The starting design is a 70-residue minibinder set against adenine phosphoribosyltransferase from Kosmotoga olearia. Its first two strands each pair with a stretch of target backbone, while its helix and loops supply further contacts.

Target sequence: MNLKDFIRDIPDFPKPGIIFKDVTPMLKDPGAFKVCISSLKELVKDFEFNLIVAPEARGFIFAAPLALELEKGFVPIRKPGKLPYKTVSVEYSLEYGTATLEMHTDAIKEGDKVLIVDDVLATGGTMKAIAEMVEKVGGTISGIVSLVELSFLEPRKKLSGYEVRSIITY

Starting binder: MRKKIYDIVFEIKSDDFTLEDFFDEAEEFLEKNGIEPVSAMVFTLDPDDPEEAIIIYRDEDGNYYLFEPQ

Modelled complex:
């Protein structure tokens, strides 16, 4: 099974000249979704970790089933104001502007070993910010994995020093 | 020429802001900066909620412009 075939290209949507990358065929097909999760599981079988961390919202779709299959904890990372209770945040600078992510203050403790999961690895900025936030509170990063890697955006340069793996490369 | 990769934060302005609105504003940004895109792609689950979209443009020189919602 080739998982890339379950990402549908919709040309000229929402406007002429744009290609919409639609992952919903993979989610709808239970065989493809099972292969997706088992492939992520295989990618990380040699990593040691007790927690999976993922950013909202598409990252949750892949991280939660993976955490369940591996019997690991799951920690959501969200944009400001979305998590109730006490949070810690990371602010990171981009070419234009800044972005902020939050997690609960009690989500990660010193000595926790963390896998970061997302659906699309683009420039690596989000992943690096999450990694730094985890490290700031005493956790360590066992690896960074994604369903899709946009290699033309060179995320691995930004993530040098971390183990980075992906299933589908563009 | 060396490829350049730009990461641009984009503020979602209202509850009824669409994916098309996001592209319109991204294209306005590119135009104001003298950038002419030759291709674009988007990843999202919900075309009516751009908050989780990743929009990527490429120009004629091979530079990439990633627009991220905030």
């Amino acid at each position: 099974m080739n998982l890339k075939d379950f990402i549908r290209d919709i040309p000229d949507f929402p406007k002429p000249g744009i290609i919409f990358k639609d992952v919903t065929p993979m989610l709808k097909d239970p065989g493809a979704f099972k292969v997706c999760i088992s492939s992520l599981k295989e990618l990380v079988k040699d990593f040691e970790f007790n927690l999976i961390v993922a950013p909202e919202a598409r990252g949750f779709i892949f991280a939660a089933p993976l955490a369940l299959e591996l019997e690991k904890g799951f920690v959501p990372i969200r944009k400001p104001g979305k998590l109730p209770y006490k949070t810690v945040s990371v602010e990171y600078s981009l070419e234009y502007g800044t972005a902020t992510l939050e997690m609960h203050t009690d989500a990660i403790k010193e000595g926790d070993k963390v896998l970061i999961v997302d659906d699309v690895l683009a420039t690596g900025g989000t992943m690096k910010a999450i990694a730094e936030m985890v490290e700031k509170v005493g956790g360590t990063i066992s690896g960074i994995v994604s369903l899709v890697e946009l290699s033309f955006l060179e995320p691995r340069k930004k993530l040098s020093g971390y183990e980075v793996r992906s299933i589908i490369t563009y | 020429m060396r490829k350049k990769i730009y990461d641009i934060v984009f503020e979602i302005k209202s509850d009824d802001f669409t994916l098309e609105d996001f592209f319109d504003e991204a294209e306005e940004f590119l135009e104001k900066n003298g950038i002419e895109p030759v291709s674009a792609m988007v990843f999202t689950l919900d075309p009516d909620d751009p908050e989780e979209a990743i929009i990527i443009y490429r120009d004629e020189d091979g530079n990439y412009y990633l627009f991220e919602p905030q």

All structures and outcomes here are computed predictions, untested by experiment. Each mutant alters the incumbent, the best binder so far.

## Position 8

What happens on changing isoleucine 8 to valine, where the first strand rests against target Tyr96?

Computed binding is about level, so the starting design stays. Valine still reaches Tyr96, which suggests that isoleucine's extra carbon adds little.

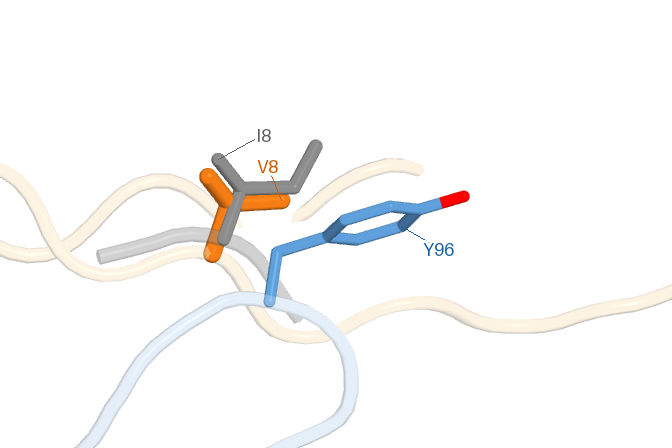
Isoleucine 8 to valine beside target Tyr96, with the old side chain gray, the new one orange and the target blue. In every panel, a dashed line is a polar contact in that particular model; some don't hold up in repeat predictions, and the text doesn't count them.

## Position 7

Binder Asp7, in the first strand, touches target Leu94, pairs with the backbone of Glu95 and Tyr96, and hydrogen-bonds to Thr123. What follows from changing aspartate 7 to isoleucine?

Computed binding goes down sharply, and the mutant cannot be reliably placed on the target. Isoleucine's side chain cannot hydrogen-bond, so the likely cause is the loss of a polar anchor.

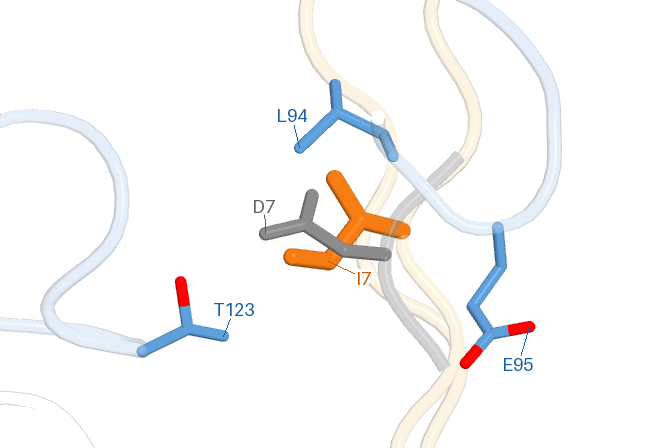
Aspartate 7 to isoleucine, with target Leu94, Glu95 and Thr123.

## Position 52

How does glutamate 52 to lysine fare, in a loop whose backbone hydrogen-bonds to target Arg58?

Computed binding goes down. Lysine keeps that bond and adds contact with target Ala57, while binder Met41 shifts from target Ile19 to Lys21. A positive charge near Arg58 is probably unwelcome.

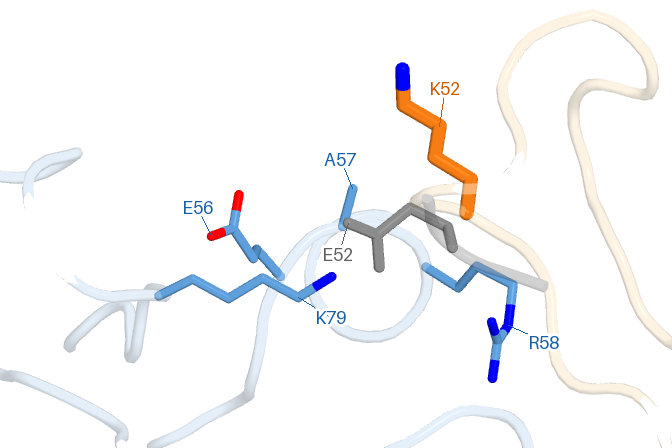
Glutamate 52 to lysine, with target Glu56, Ala57, Arg58 and Lys79.

## Position 43

In the second strand, binder Phe43 lies among target Lys21, Val120, Val148 and Leu150. What does phenylalanine 43 to tryptophan do?

Computed binding goes up, and this mutant becomes the incumbent. Tryptophan keeps those neighbours and also reaches target Ile7, Val23 and Tyr170, while binder Met41 picks up target Lys21. The larger ring appears to fill a mostly hydrophobic pocket more completely.

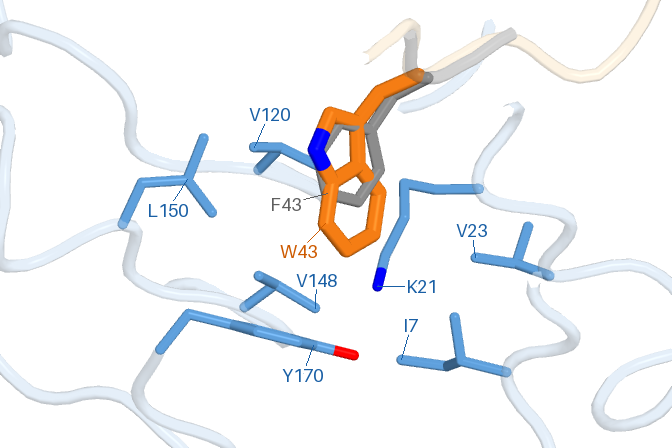
Phenylalanine 43 to tryptophan, with target Ile7, Lys21, Val23, Val120, Val148, Leu150 and Tyr170.

## Position 45

What about leucine 45 to glutamine, where a binder loop meets target Val23, Arg58 and Ile61?

With this mutation, computed binding goes down. Glutamine hydrogen-bonds to target Arg58 and Asp119 but leaves Ile61. Binder Met41 also loses target Lys21, and binder Pro69 its bond to target Lys79. The new hydrogen bonds may not repay the cost of stripping water from an amide.

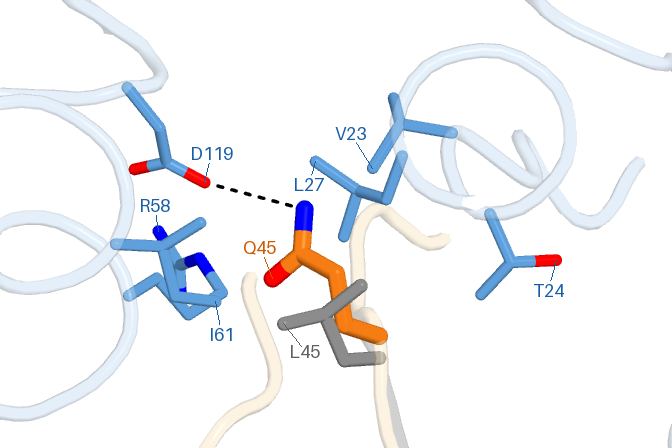
Leucine 45 to glutamine, with target Val23, Arg58, Ile61 and Asp119.

## Position 45 again

Given leucine's contacts with target Val23, Arg58 and Ile61, how does leucine 45 to threonine turn out?

Computed binding hardly moves, and leucine stays. Threonine touches only Arg58, so lost contact with Ile61 is unlikely by itself to explain the glutamine result.

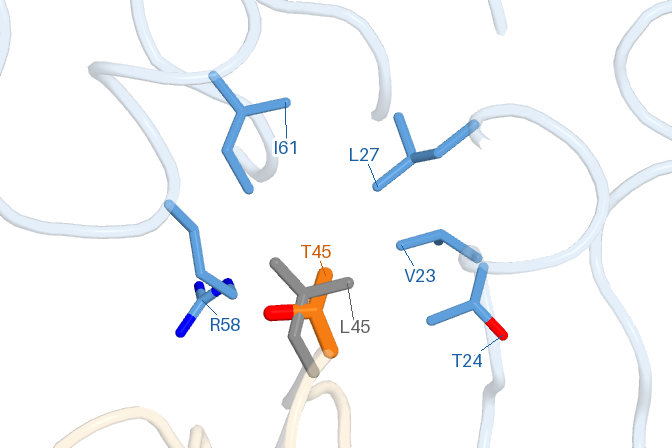
Leucine 45 to threonine, with target Val23, Arg58 and Ile61.

## Position 23

From the helix, binder Phe23 leans on target Pro14 and Ile18. What comes of changing phenylalanine 23 to leucine?

The incumbent remains, with computed binding much the same. Leucine keeps both partners and adds target Lys15, while contacts elsewhere come and go. A hydrophobic side chain seems to serve here without being aromatic.

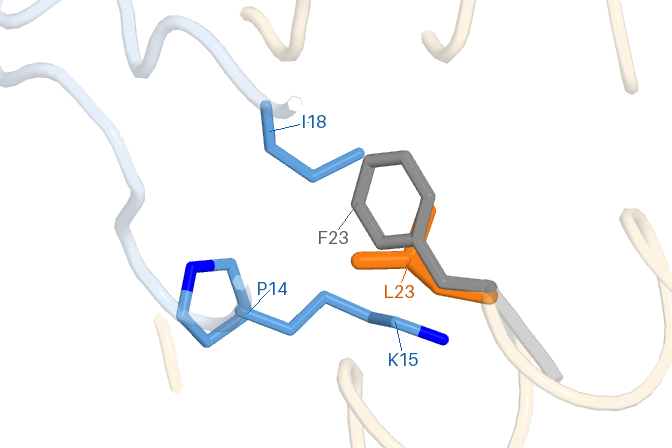
Phenylalanine 23 to leucine, with target Pro14, Lys15 and Ile18.

## Position 69

What is the effect of proline 69 to leucine, where the fourth strand's backbone hydrogen-bonds to target Lys79?

Computed binding goes up, so Leu69 joins Trp43 in the incumbent. Leucine makes only the same backbone bond. Elsewhere, binder Asp7 gains a salt bridge to target Lys158 and binder Glu51 settles against Lys79, while binder Val9 and Ala40 shed some contacts. Removing proline's backbone constraint may let the binder seat differently.

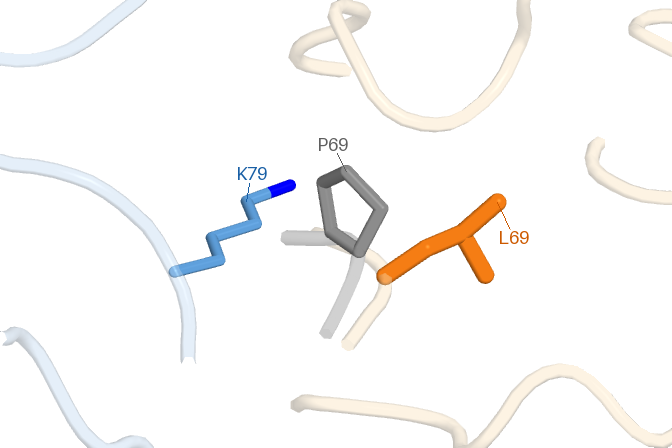
Proline 69 to leucine, with target Lys79.

## Position 9

Binder Val9, in the first strand, touches target Leu94 and pairs with the backbone of Tyr96. Does valine 9 to asparagine make a difference?

Computed binding holds steady, and valine is kept. Asparagine preserves those contacts, touches target Thr98 and hydrogen-bonds to its backbone. That gain may be offset by asparagine's weaker preference for strands.

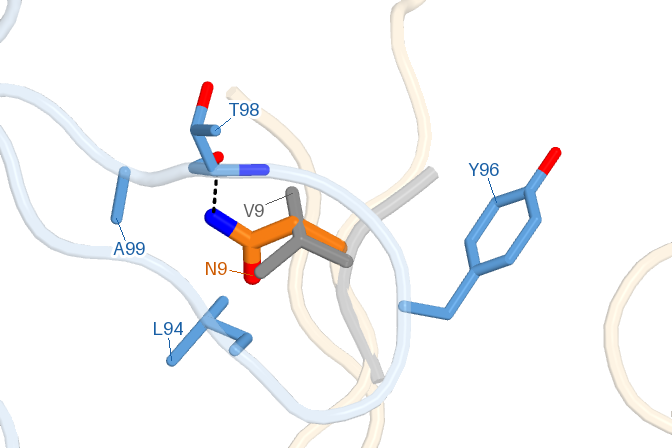
Valine 9 to asparagine, with target Leu94, Tyr96, Thr98 and Ala99.

## Position 29

How about phenylalanine 29 to leucine, where the helix meets target Tyr96?

There is no clear change in computed binding, and the incumbent stands. Leucine also touches Tyr96, so this contact apparently needs no ring on the binder's side.

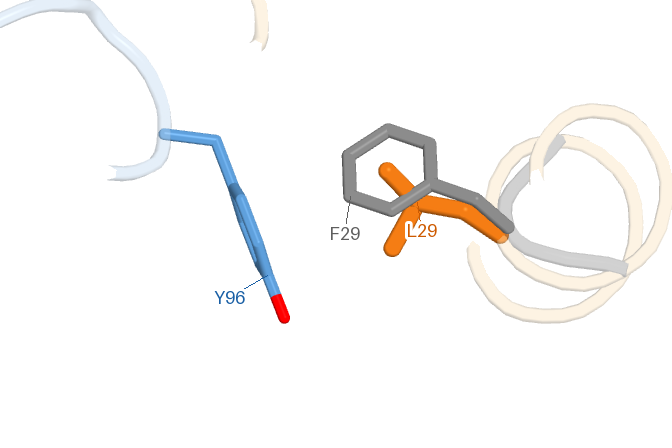
Phenylalanine 29 to leucine, with target Tyr96.

## Position 23 again

What does phenylalanine 23 to glycine do at the helix's contact with target Pro14 and Ile18?

Computed binding goes down steeply, and no dependable model of the complex emerges. Glycine removes the side chain and tends to destabilize helices. Since leucine is tolerated, the loss probably reflects missing hydrophobic bulk, a weakened helix, or both.

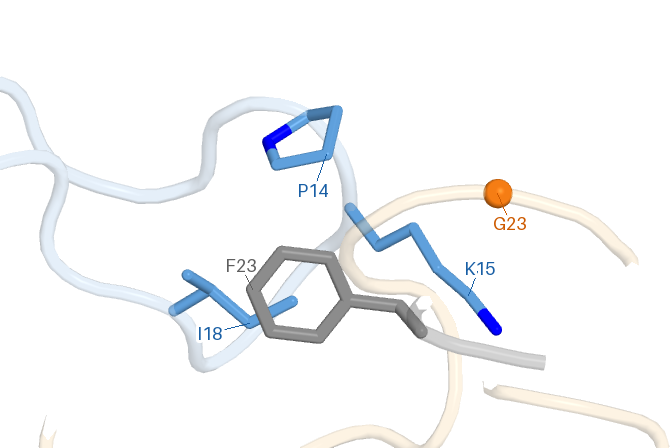
Phenylalanine 23 to glycine, overlaid on the incumbent's pose, with target Pro14, Lys15 and Ile18.

## Position 44

Just past the second strand, binder Thr44 sits against target Phe20. How does threonine 44 to tyrosine perform?

Here computed binding goes down. Tyrosine still touches Phe20, but binder Pro47 no longer does. The bulky ring may crowd the loop without finding a new partner.

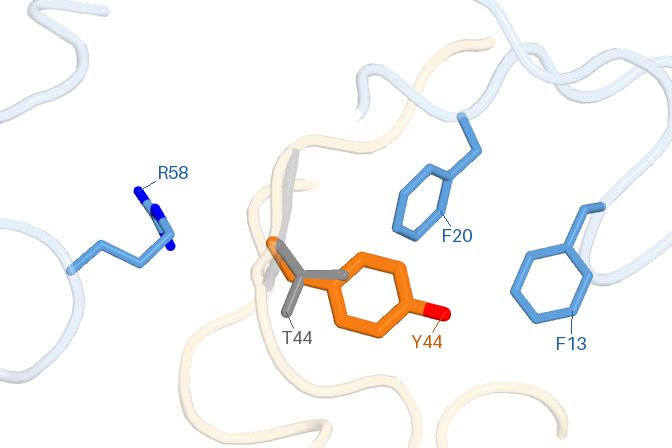
Threonine 44 to tyrosine, with target Phe13, Phe20 and Arg58.

## Position 52 again

In the incumbent, loop residue Glu52 touches target Ala57 and bonds through its backbone to Arg58. What results from glutamate 52 to aspartate?

Computed binding is essentially unchanged, and glutamate stays. Aspartate keeps the backbone bond and trades Ala57 for contact and a salt bridge with Arg58. Taken with the lysine mutant, this suggests that charge matters more than length.

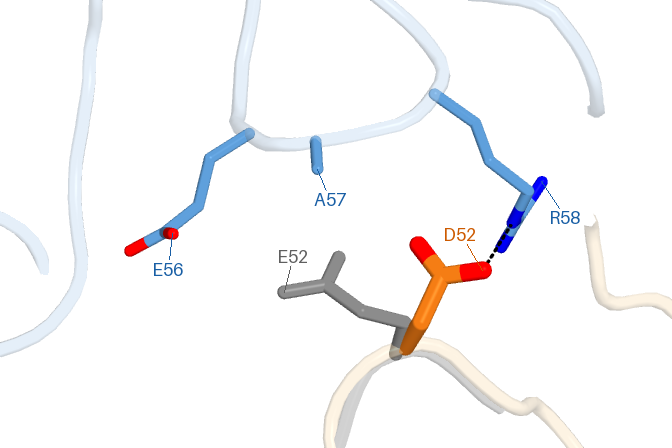
Glutamate 52 to aspartate, with target Glu56, Ala57 and Arg58.

## Position 33

What of asparagine 33 to isoleucine, at a helix position with no lasting target contact?

The mutant roughly matches the incumbent in computed binding and is set aside. Isoleucine finds no consistent partner either, presumably because the position lies outside the main interface.

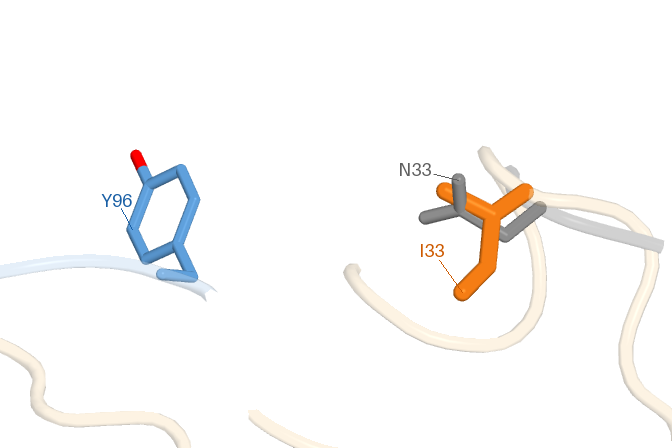
Asparagine 33 to isoleucine, with target Tyr96.

## Position 20

Binder Glu20 extends from the helix to lie against target Lys15. Does changing glutamate 20 to aspartate matter?

Computed binding stays about where it is, so glutamate remains. The shorter aspartate only grazes target Pro14 and Lys15, but binder Phe23 gains contact with Lys15, which may compensate.

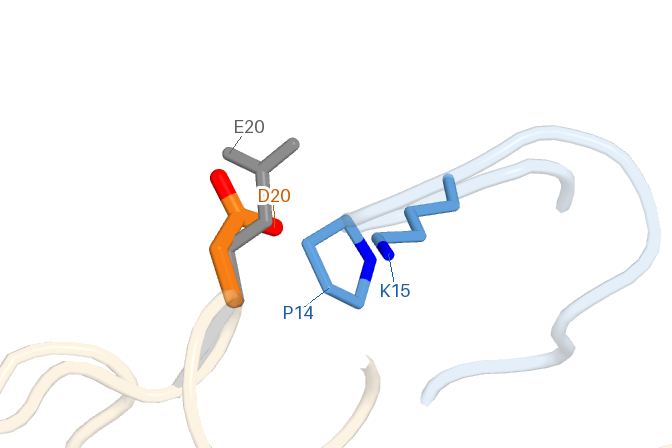
Glutamate 20 to aspartate, with target Pro14 and Lys15.

## Position 70

At the binder's C-terminus, Gln70 touches target Ala99 and hydrogen-bonds to the backbone of Thr100. What does glutamine 70 to serine bring?

Little changes in computed binding, and the incumbent holds. Serine gives up those contacts and merely brushes target Lys79 and Thr98, implying that this terminal side chain contributes little.

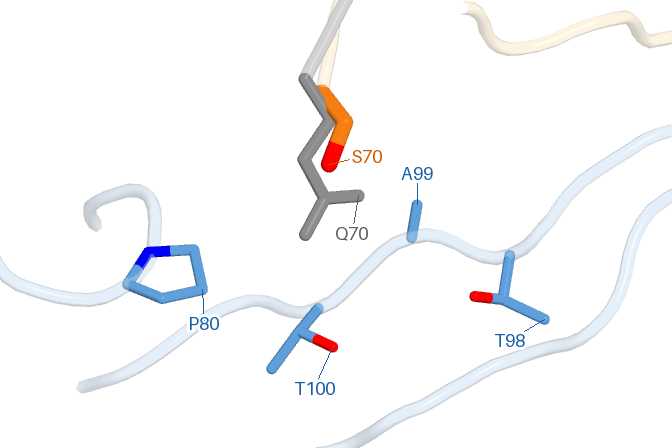
Glutamine 70 to serine, with target Pro80, Thr98, Ala99 and Thr100.

## Position 44 again

How does threonine 44 to phenylalanine fare at the loop's contact with target Phe20?

Computed binding goes down. The ring keeps contact with Phe20, while binder Ala40 gains target Ile18 and binder Met41 loses target Ile19. As tyrosine also loses ground, ring bulk is a likelier cause than tyrosine's hydroxyl.

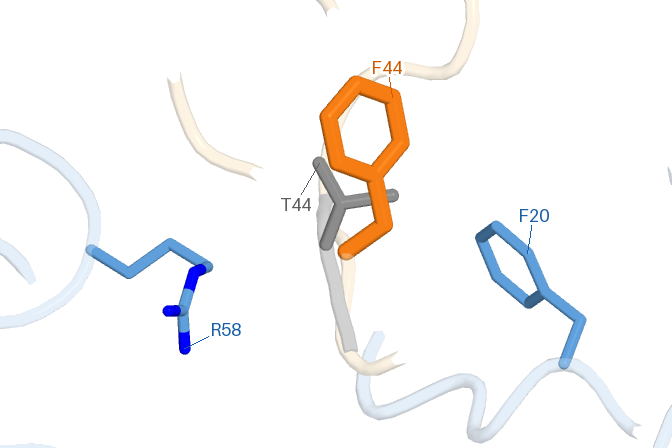
Threonine 44 to phenylalanine, with target Phe20 and Arg58.

## Position 8 again

What happens with isoleucine 8 to glycine, where the first strand's side chain meets target Tyr96?

Computed binding is about even, and isoleucine is retained. Glycine only skims target Leu94 and Tyr96. Binder Asp7 gains a hydrogen bond to target Glu95's backbone but packs less against Thr123, and binder Val9 gains target Gly97 and Thr98. These neighbours may make up for the missing side chain.

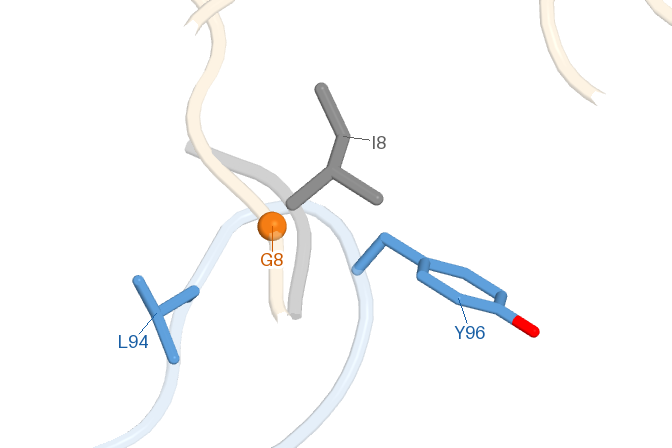
Isoleucine 8 to glycine, with target Leu94 and Tyr96.

## The resulting binder

The best design combines phenylalanine 43 to tryptophan with proline 69 to leucine. Relative to the start, its computed binding goes up by a large margin, and its interface is predicted with confidence.

Final binder: MRKKIYDIVFEIKSDDFTLEDFFDEAEEFLEKNGIEPVSAMVWTLDPDDPEEAIIIYRDEDGNYYLFELQ

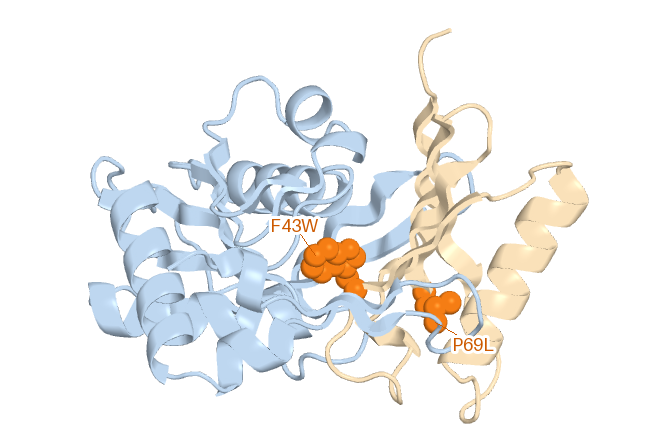
The whole complex, with the target pale blue, the binder pale orange, and binder Trp43 and Leu69 as orange spheres.

## What this target wants

The predictions favor a binder that pairs its first strand with target Glu95 and Tyr96, and its second with target Ile19 and Lys21. On that frame, they favor tryptophan at binder position 43 to fill the pocket around target Val120, Val148 and Leu150, and aspartate at position 7 to engage target Thr123 and Lys158. Position 23 calls for a hydrophobic side chain, phenylalanine or leucine, against target Pro14 and Ile18. Either acidic residue suits position 52 near target Arg58, and leucine is preferred to proline at 69, though its direct contacts do not explain why.

On the binder, the predictions argue against isoleucine at 7, glycine at 23, tyrosine or phenylalanine in place of the compact threonine at 44, and lysine at 52. Position 45 accepts leucine or threonine but suffers with glutamine. Positions 8, 9, 20, 29, 33 and 70 tolerate the mutations tried, and an added hydrogen bond or salt bridge does not by itself make computed binding go up.